# Binder variants against a DUF538 protein

The target is a DUF538 domain-containing protein from Poaceae.

Target sequence: MASQAIESNRPGAEVFDGDAICRKKSVDLLEELGLPKGLLPMEDIQEFGYNRTTGFMWLVQRKKKVEHTFKKIKQTVSYAAEVTAFAEKGKLRKITGVKTKELMLWLSVVEVYVPEASPEKVTFKTGTGLSDSFDATAFALGE

Starting binder sequence: NDAEVAEAIRRRATLIHQLATIILTAIIEYLEAGGESDDEDADVDVKGVTPEDIRYLIRIHSYLTTFLKTNFPNQ

Modelled complex:
């Protein structure tokens, strides 16, 4: 469960509280990783943590669900109250709490990365095993 | 570039066709289990799927099968 993984990774992690600092620090991490800054448009973020030893990161928001539509690609993505992932350069893997809407149904998003050969692209992998790629500009801040 | 546009269309149609297959399979498995497995962490959230949704998915799958055979044979 997400809460158990968060508690297991809390020792040694940097942890921040409050929407403004959590938003800034999470965006800073995305930038450090070379990922688009607008990938995690969550709301009223209560807590952000990142464990550099394990690579584990988490975001906790007040709402149970936030839906965001990335207008350039016409995709609606949902973010749960707890979102977790393992971060590495150019990639978030083993993502929990993120779903994308396809064919009238919600699919889990499990991995997001910027391909080394195509740094202008972002590739999303769903729990189905299928992937699709989009222009990274679709995920800039304010999109 | 017509070749790049055609490849993009083929790739997208192929992905949606494969996805429809996976979703329909997940729905069938859910129904065979009696419709009681409600896993919020599942790869495909089939909660609340209706017969109309299923018919729509089957129609899309059938359309894409024909579309790909007609426009991108042997791919």
């Amino acid at each position: 469960m997400a809460s158990q993984a968060i508690e297991s990774n809390r020792p040694g992690a940097e942890v921040f509280d409050g929407d403004a600092i959590c938003r800034k620090k999470s965006v800073d991490l995305l930038e450090e990783l070379g990922l688009p800054k607008g990938l995690l448009p969550m709301e009223d973020i209560q807590e952000f943590g990142y464990n550099r030893t394990t690579g584990f990161m988490w975001l906790v928001q007040r709402k149970k669900k936030v839906e965001h539509t990335f207008k350039k690609i016409k995709q609606t993505v949902s973010y749960a109250a707890e979102v977790t992932a393992f971060a590495e350069k150019g990639k978030l893997r083993k993502i929990t709490g993120v779903k994308t809407k396809e064919l009238m149904l919600w699919l889990s998003v499990v991995e997001v990365y910027v391909p080394e050969a195509s740094p202008e692209k972002v590739t999303f992998k769903t729990g189905t095993g299928l992937s699709d790629s989009f222009d990274a500009t679709a995920f800039a801040l304010g999109e | 570039n017509d070749a790049e546009v055609a490849e993009a269309i083929r790739r997208r149609a192929t992905l949606i066709h494969q996805l429809a297959t996976i979703i329909l399979t997940a729905i069938i498995e859910y129904l065979e289990a009696g419709g009681e497995s409600d896993d919020e962490d599942a790869d495909v959230d089939v909660k609340g799927v209706t017969p109309e949704d299923i018919r729509y998915l089957i129609r899309i799958h059938s359309y894409l099968t024909t579309f790909l055979k007609t426009n991108f044979p042997n791919q």

All structures and outcomes described here are a model's predictions and have not been verified by measurement.

## The binder's loop and helices

What does E40H do in the binder's loop, where E40 only grazes target K99? Predicted affinity is essentially unchanged, and the starting design stays. H40 makes no lasting contact, suggesting that this position contributes little.

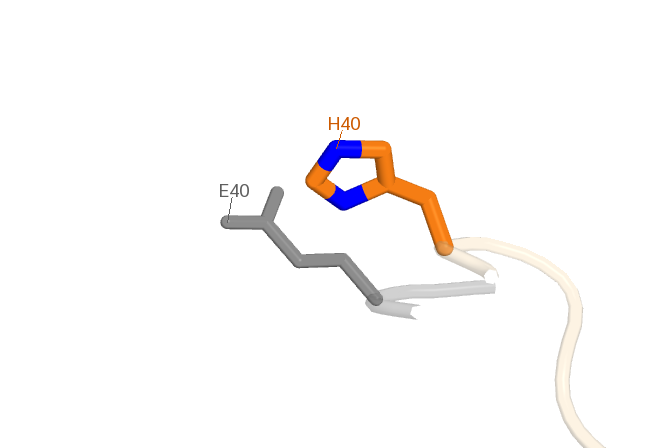
E40H is shown without target neighbors; in close-ups, the old side chain is gray, the new one orange and any target residues blue. Throughout, dashed lines are the polar contacts of just the one model drawn; the text goes by what most predictions agree on, which may be fewer bonds.

What about I23W+D43F? I23, in helix 1, rests against target L103, L105 and L107, while loop residue D43 touches target G127 and forms a backbone hydrogen bond with S108. By the model, this variant is far less likely to bind. It cannot be placed reliably on the target; either bulky ring might crowd the interface.

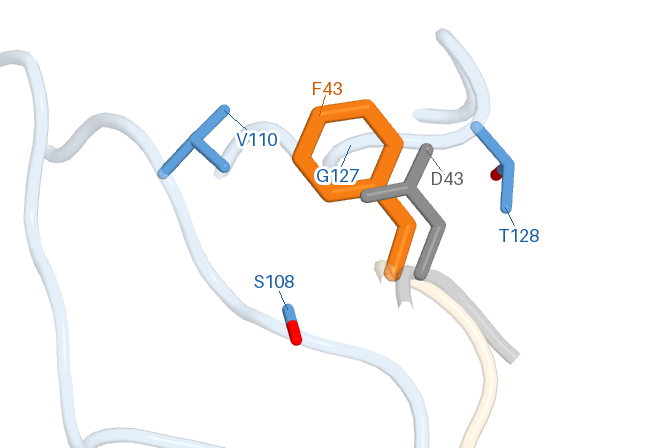
D43F with target S108, V110, G127 and T128.

How does Y56F fare in helix 2, where Y56 leans on target M104? Predicted binding holds level, and the swap is not kept. F56 touches both L103 and M104, so the hydroxyl appears dispensable.

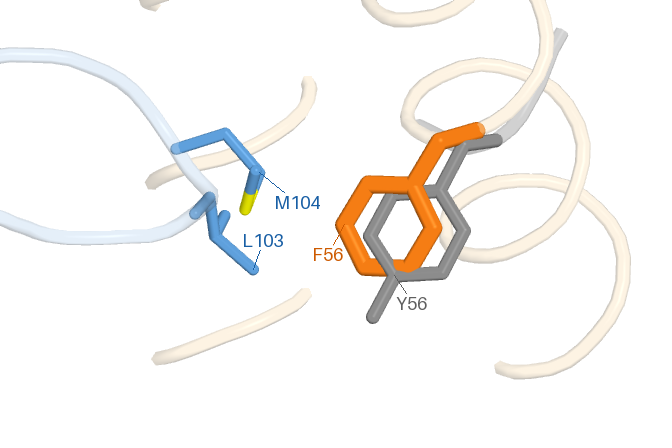
Y56F with target L103 and M104.

Does A42G matter, at a loop position that brushes target S108? The swap is computed to be neutral and is left out. Glycine makes the same faint contact, so the methyl group probably adds little.

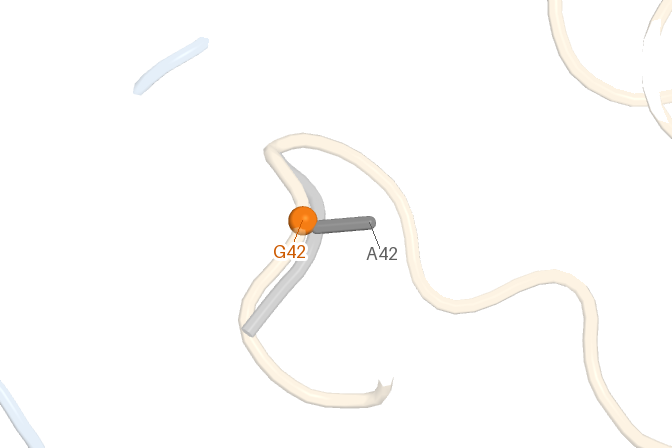
A42G, with no target residue close enough to draw.

## The helices against target L103 and L130

What happens with L19I in helix 1, where leucine meets target E102, L103, L107 and L130? Predicted affinity is higher, making this the best design so far. I19 keeps those partners except L107. Isoleucine is the same size as leucine but branches nearer the backbone, a shape that may fit this largely nonpolar patch better.

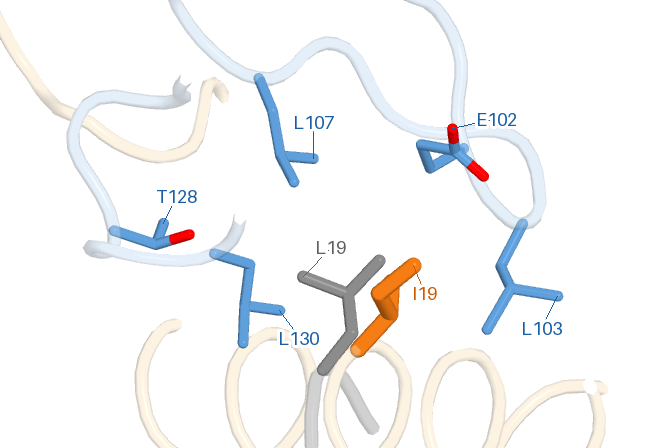
L19I with target E102, L103, L107, T128 and L130.

And L57F, at a helix 2 position lying against target L103? Predicted binding is about the same, so leucine stays. F57 adds target L105, as does binder V49, but binder I23 loses target L107 and binder D45 stops packing against target W106. The gains and losses may cancel.

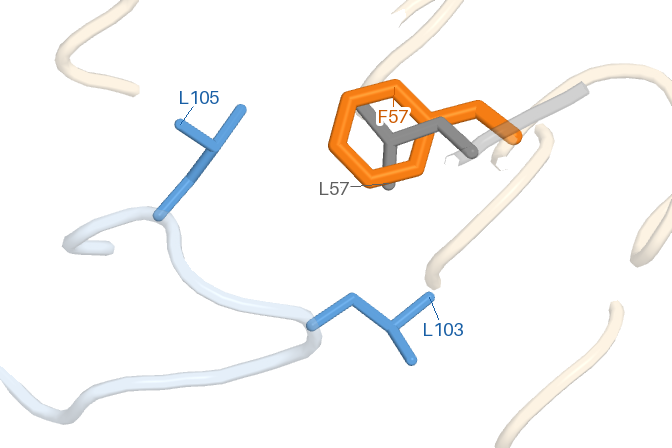
L57F with target L103 and L105.

What does I16R do to a helix 1 position that also rests on target L103? The swap is computed to be favorable and is carried forward. R16 only skims L103 and finds no new partner, so the contacts do not explain the gain.

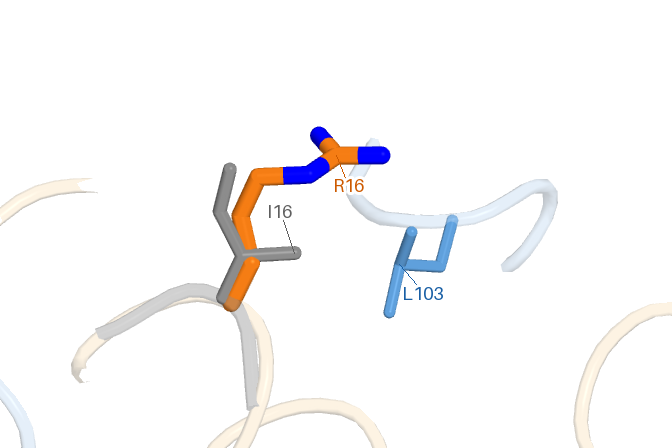
I16R with target L103.

How does I22V fare, where helix 1 meets target T128 and L130? Predicted binding is stronger, and the swap joins L19I and I16R. V22 retains both partners, although binder L15 loses contact with L130. The smaller side chain may fit more easily while still offering a nonpolar surface.

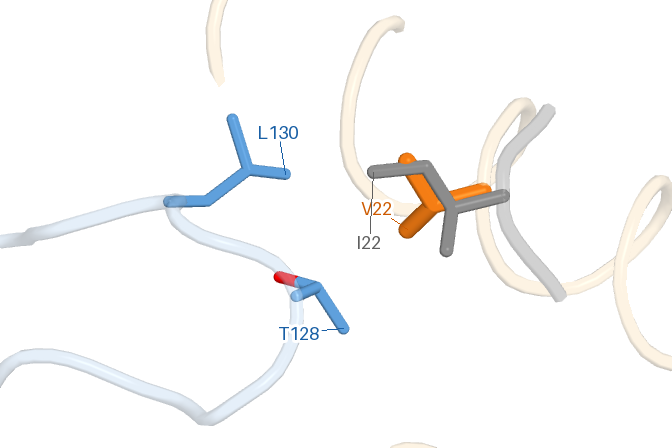
I22V with target T128 and L130.

What follows from I19L+L57Y, given that I19 touches target E102, L103 and L130, and L57 touches L103? Predicted affinity is much lower than for the best design so far. L19 adds target L107, while Y57 adds L105 and a hydrogen bond to the L103 backbone. Binder R12 and R16 form salt bridges with target E102. However, binder V22 loses L130, I23 loses L107, and D43 loses its backbone bond to target S108. The new polar contacts may not repay that disruption.

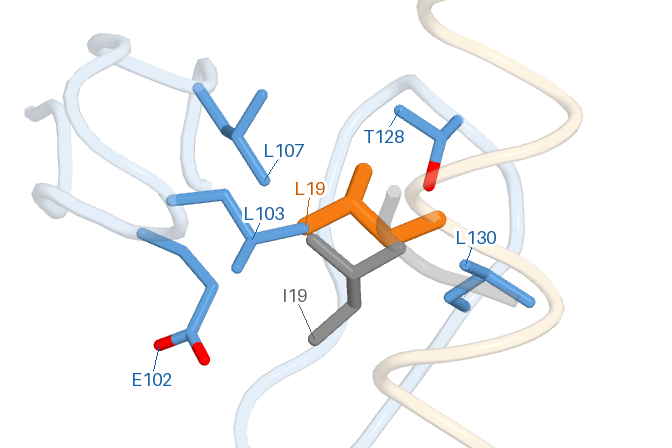
I19L, from I19L+L57Y, with target E102, L103, L107, T128 and L130.

What does I19L do alone, starting from the same contacts with target E102, L103 and L130? It is computed to be unfavorable, so I19 stays. Leucine here keeps E102 and L130 but loses L103, again suggesting that isoleucine fits better. The drop is smaller than for the pair, implying that L57Y added to the cost there.

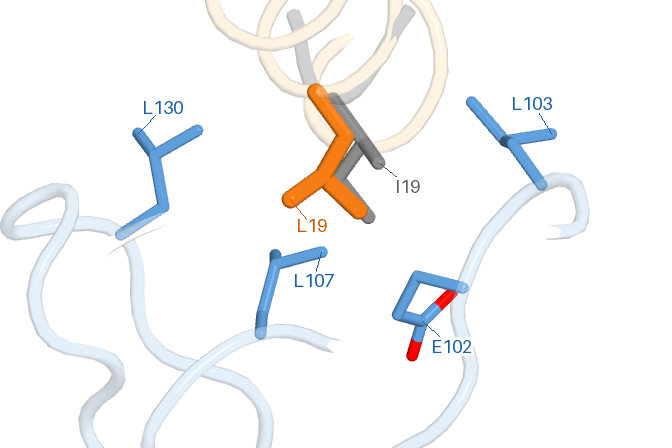
I19L alone with target E102, L103, L107 and L130.

## The loop beside target W106 and S108

What is the effect of V22S+D45V? V22 sits against target T128 and L130. Loop residue D45 forms a salt bridge with target K99 and meets W106 through both packing and a backbone hydrogen bond. Predicted binding is far weaker. S22 keeps only T128, and binder I19 loses target L103. V45 holds W106 and touches K99, but cannot pair with its charge. Lost packing and the lost salt bridge could both contribute.

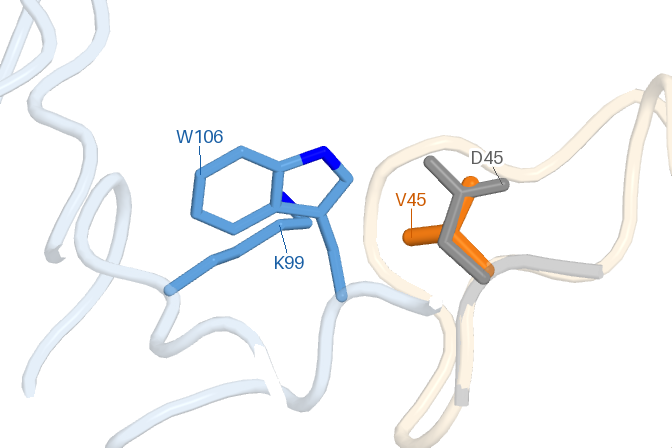
D45V with target K99 and W106.

How about D43N, where aspartate lies against target G127 and T128 and bonds backbone to backbone with S108? Predicted affinity hardly moves, and the swap is not adopted. N43 keeps the S108 bond and adds one to the G127 backbone, but leaves T128. A negative charge seems unnecessary here.

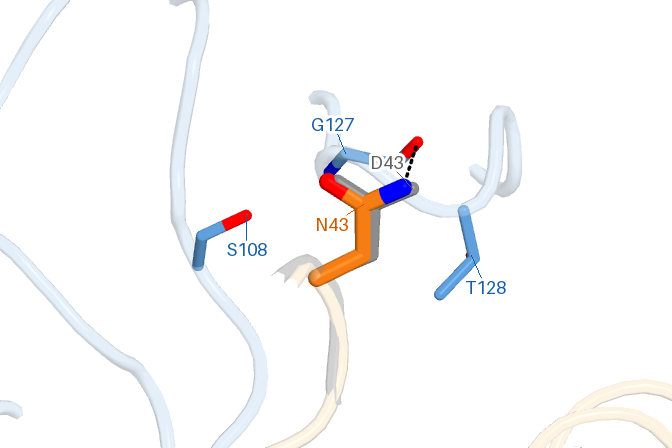
D43N with target S108, G127 and T128.

What comes of D43A+D53I, which changes that same loop residue along with a helix 2 aspartate touching target M104? The variant is more likely to bind, by the model, and becomes the best design so far. A43 preserves the contacts with S108, G127 and T128. I53 settles against target L105, and binder Y56 gains target L103. Removing charges beside a hydrophobic surface plausibly helps, though neither swap can be credited alone.

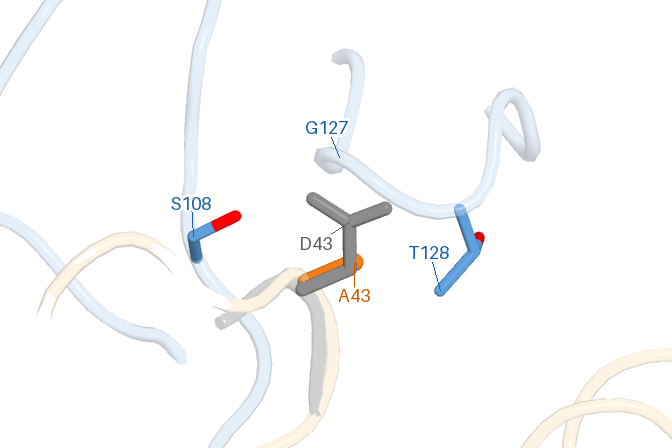
D43A with target S108, G127 and T128.

## Helix 1 and the adjoining interface

What does A20M do in helix 1, where alanine just reaches target L103? It is computed to be strongly unfavorable. M20 presses against L103, but binder V22, I53 and Y56 lose target L130, L105 and L103, respectively. The longer side chain may prop the two surfaces apart.

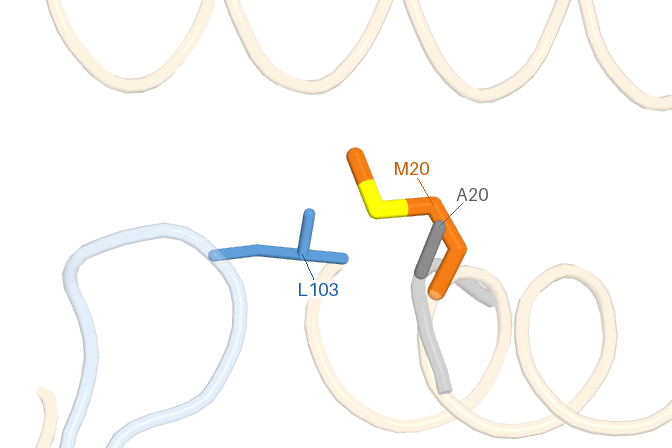
A20M with target L103.

And R11D+V22D, where R11 has no regular partner on the target and V22 meets target T128 and L130? Predicted affinity is lower. D11 also stays out of contact, while D22 hydrogen-bonds to T128 and gives up L130. Binder L15 picks up L130, and binder I53 loses target L105. A carboxylate probably suits the neighborhood of L130 poorly, although R11D may share the cost.

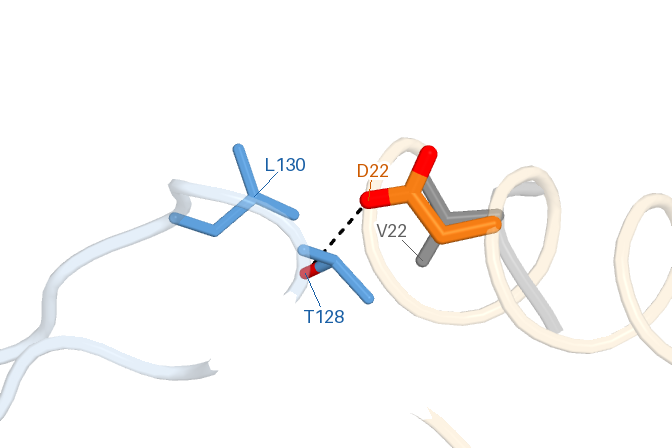
V22D with target T128 and L130.

Does R12P make a difference? R12 paired with target D132 in the starting design but has no persistent contact in the best design so far. Predicted binding is much the same, and arginine stays. P12 likewise has no stable partner. Proline usually disturbs a helix, but any distortion here may spare the main interface.

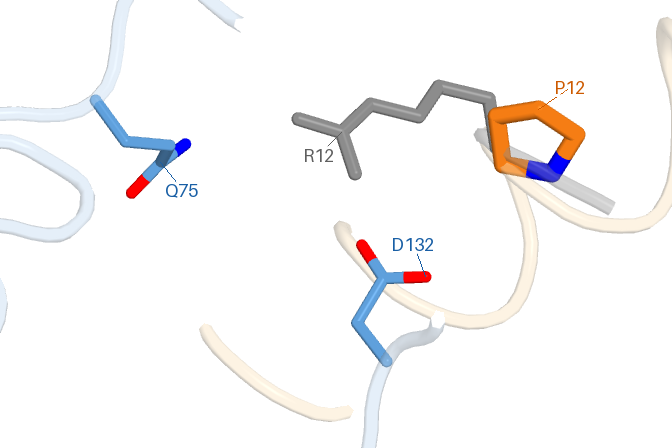
R12P with target Q75 and D132.

What happens with R16P+D45G, where R16 grazes target L103 and D45 holds target K99 and W106? The model finds this variant far less likely to bind and gives no dependable arrangement for the complex. Proline may distort helix 1, while glycine removes the charge that pairs with K99 and may loosen the loop. Their effects cannot be separated.

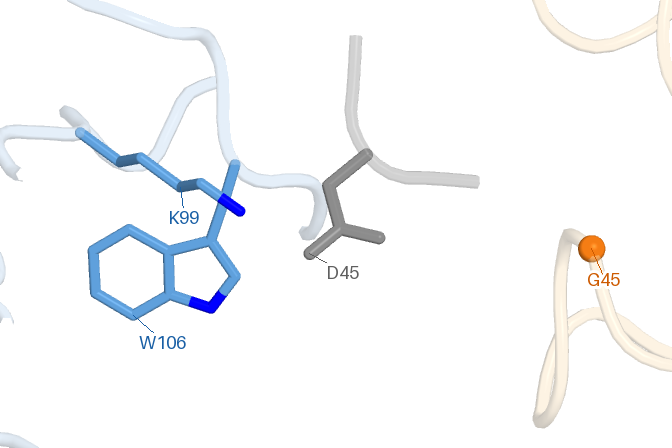
D45G with target K99 and W106, the variant laid onto the earlier design's pose.

How does R16F fare, replacing that same light contact with target L103? Predicted affinity is about equal, so R16 remains. F16 sits more fully against L103 without a clear benefit, suggesting that neither a positive charge nor closer packing is decisive here.

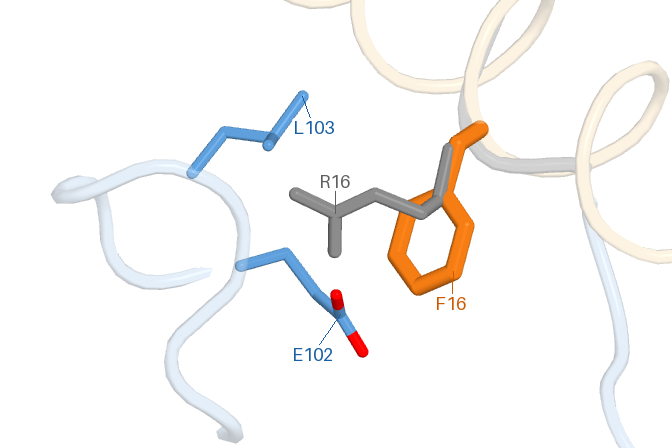
R16F with target E102 and L103.

## The whole interface

The best design overall carries I16R+L19I+I22V+D43A+D53I. Its predicted binding is far stronger than that of the starting design, and its interface is modelled with confidence.

Final binder sequence: NDAEVAEAIRRRATLRHQIATVILTAIIEYLEAGGESDDEDAAVDVKGVTPEIIRYLIRIHSYLTTFLKTNFPNQ

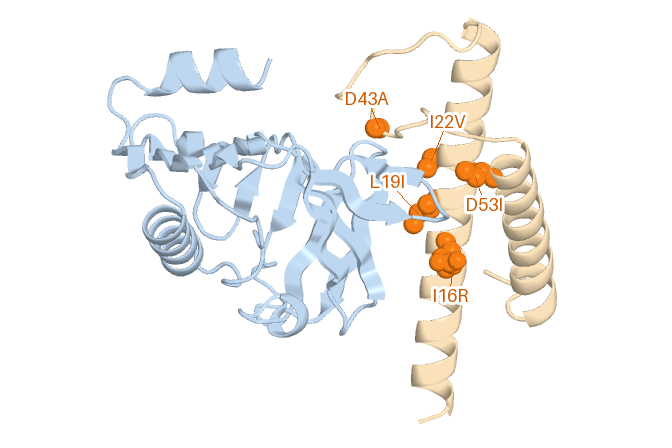
The final complex, with the target pale blue, the binder pale orange and side chains that differ from the start as orange spheres.

The predictions favor nonpolar side chains of moderate size against target L103, L105, L107 and L130. In binder helix 1, that means isoleucine at 19 and valine at 22, alongside I23 and a small residue at 20, with L15, Q18 and I27 extending the contact. In helix 2, I53, Y56 and L57 cover target L103 to L105, and either tyrosine or phenylalanine serves at 56.

The binder's loop bonds to the backbone of target S108 and W106 through positions 43 and 45, with V44 against target L107. A small, uncharged side chain suffices at 43. Aspartate at 45 seems worth keeping for target K99, though it was only replaced alongside other swaps.

The predictions disfavor leucine at 19 and methionine at 20. Less certainly, because the swaps came in pairs, they also argue against polar residues at 22, large rings at 23 and 43, tyrosine at 57 and proline at 16. Overall, they favor preserving the fit of both helices and the loop over adding a contact that displaces others.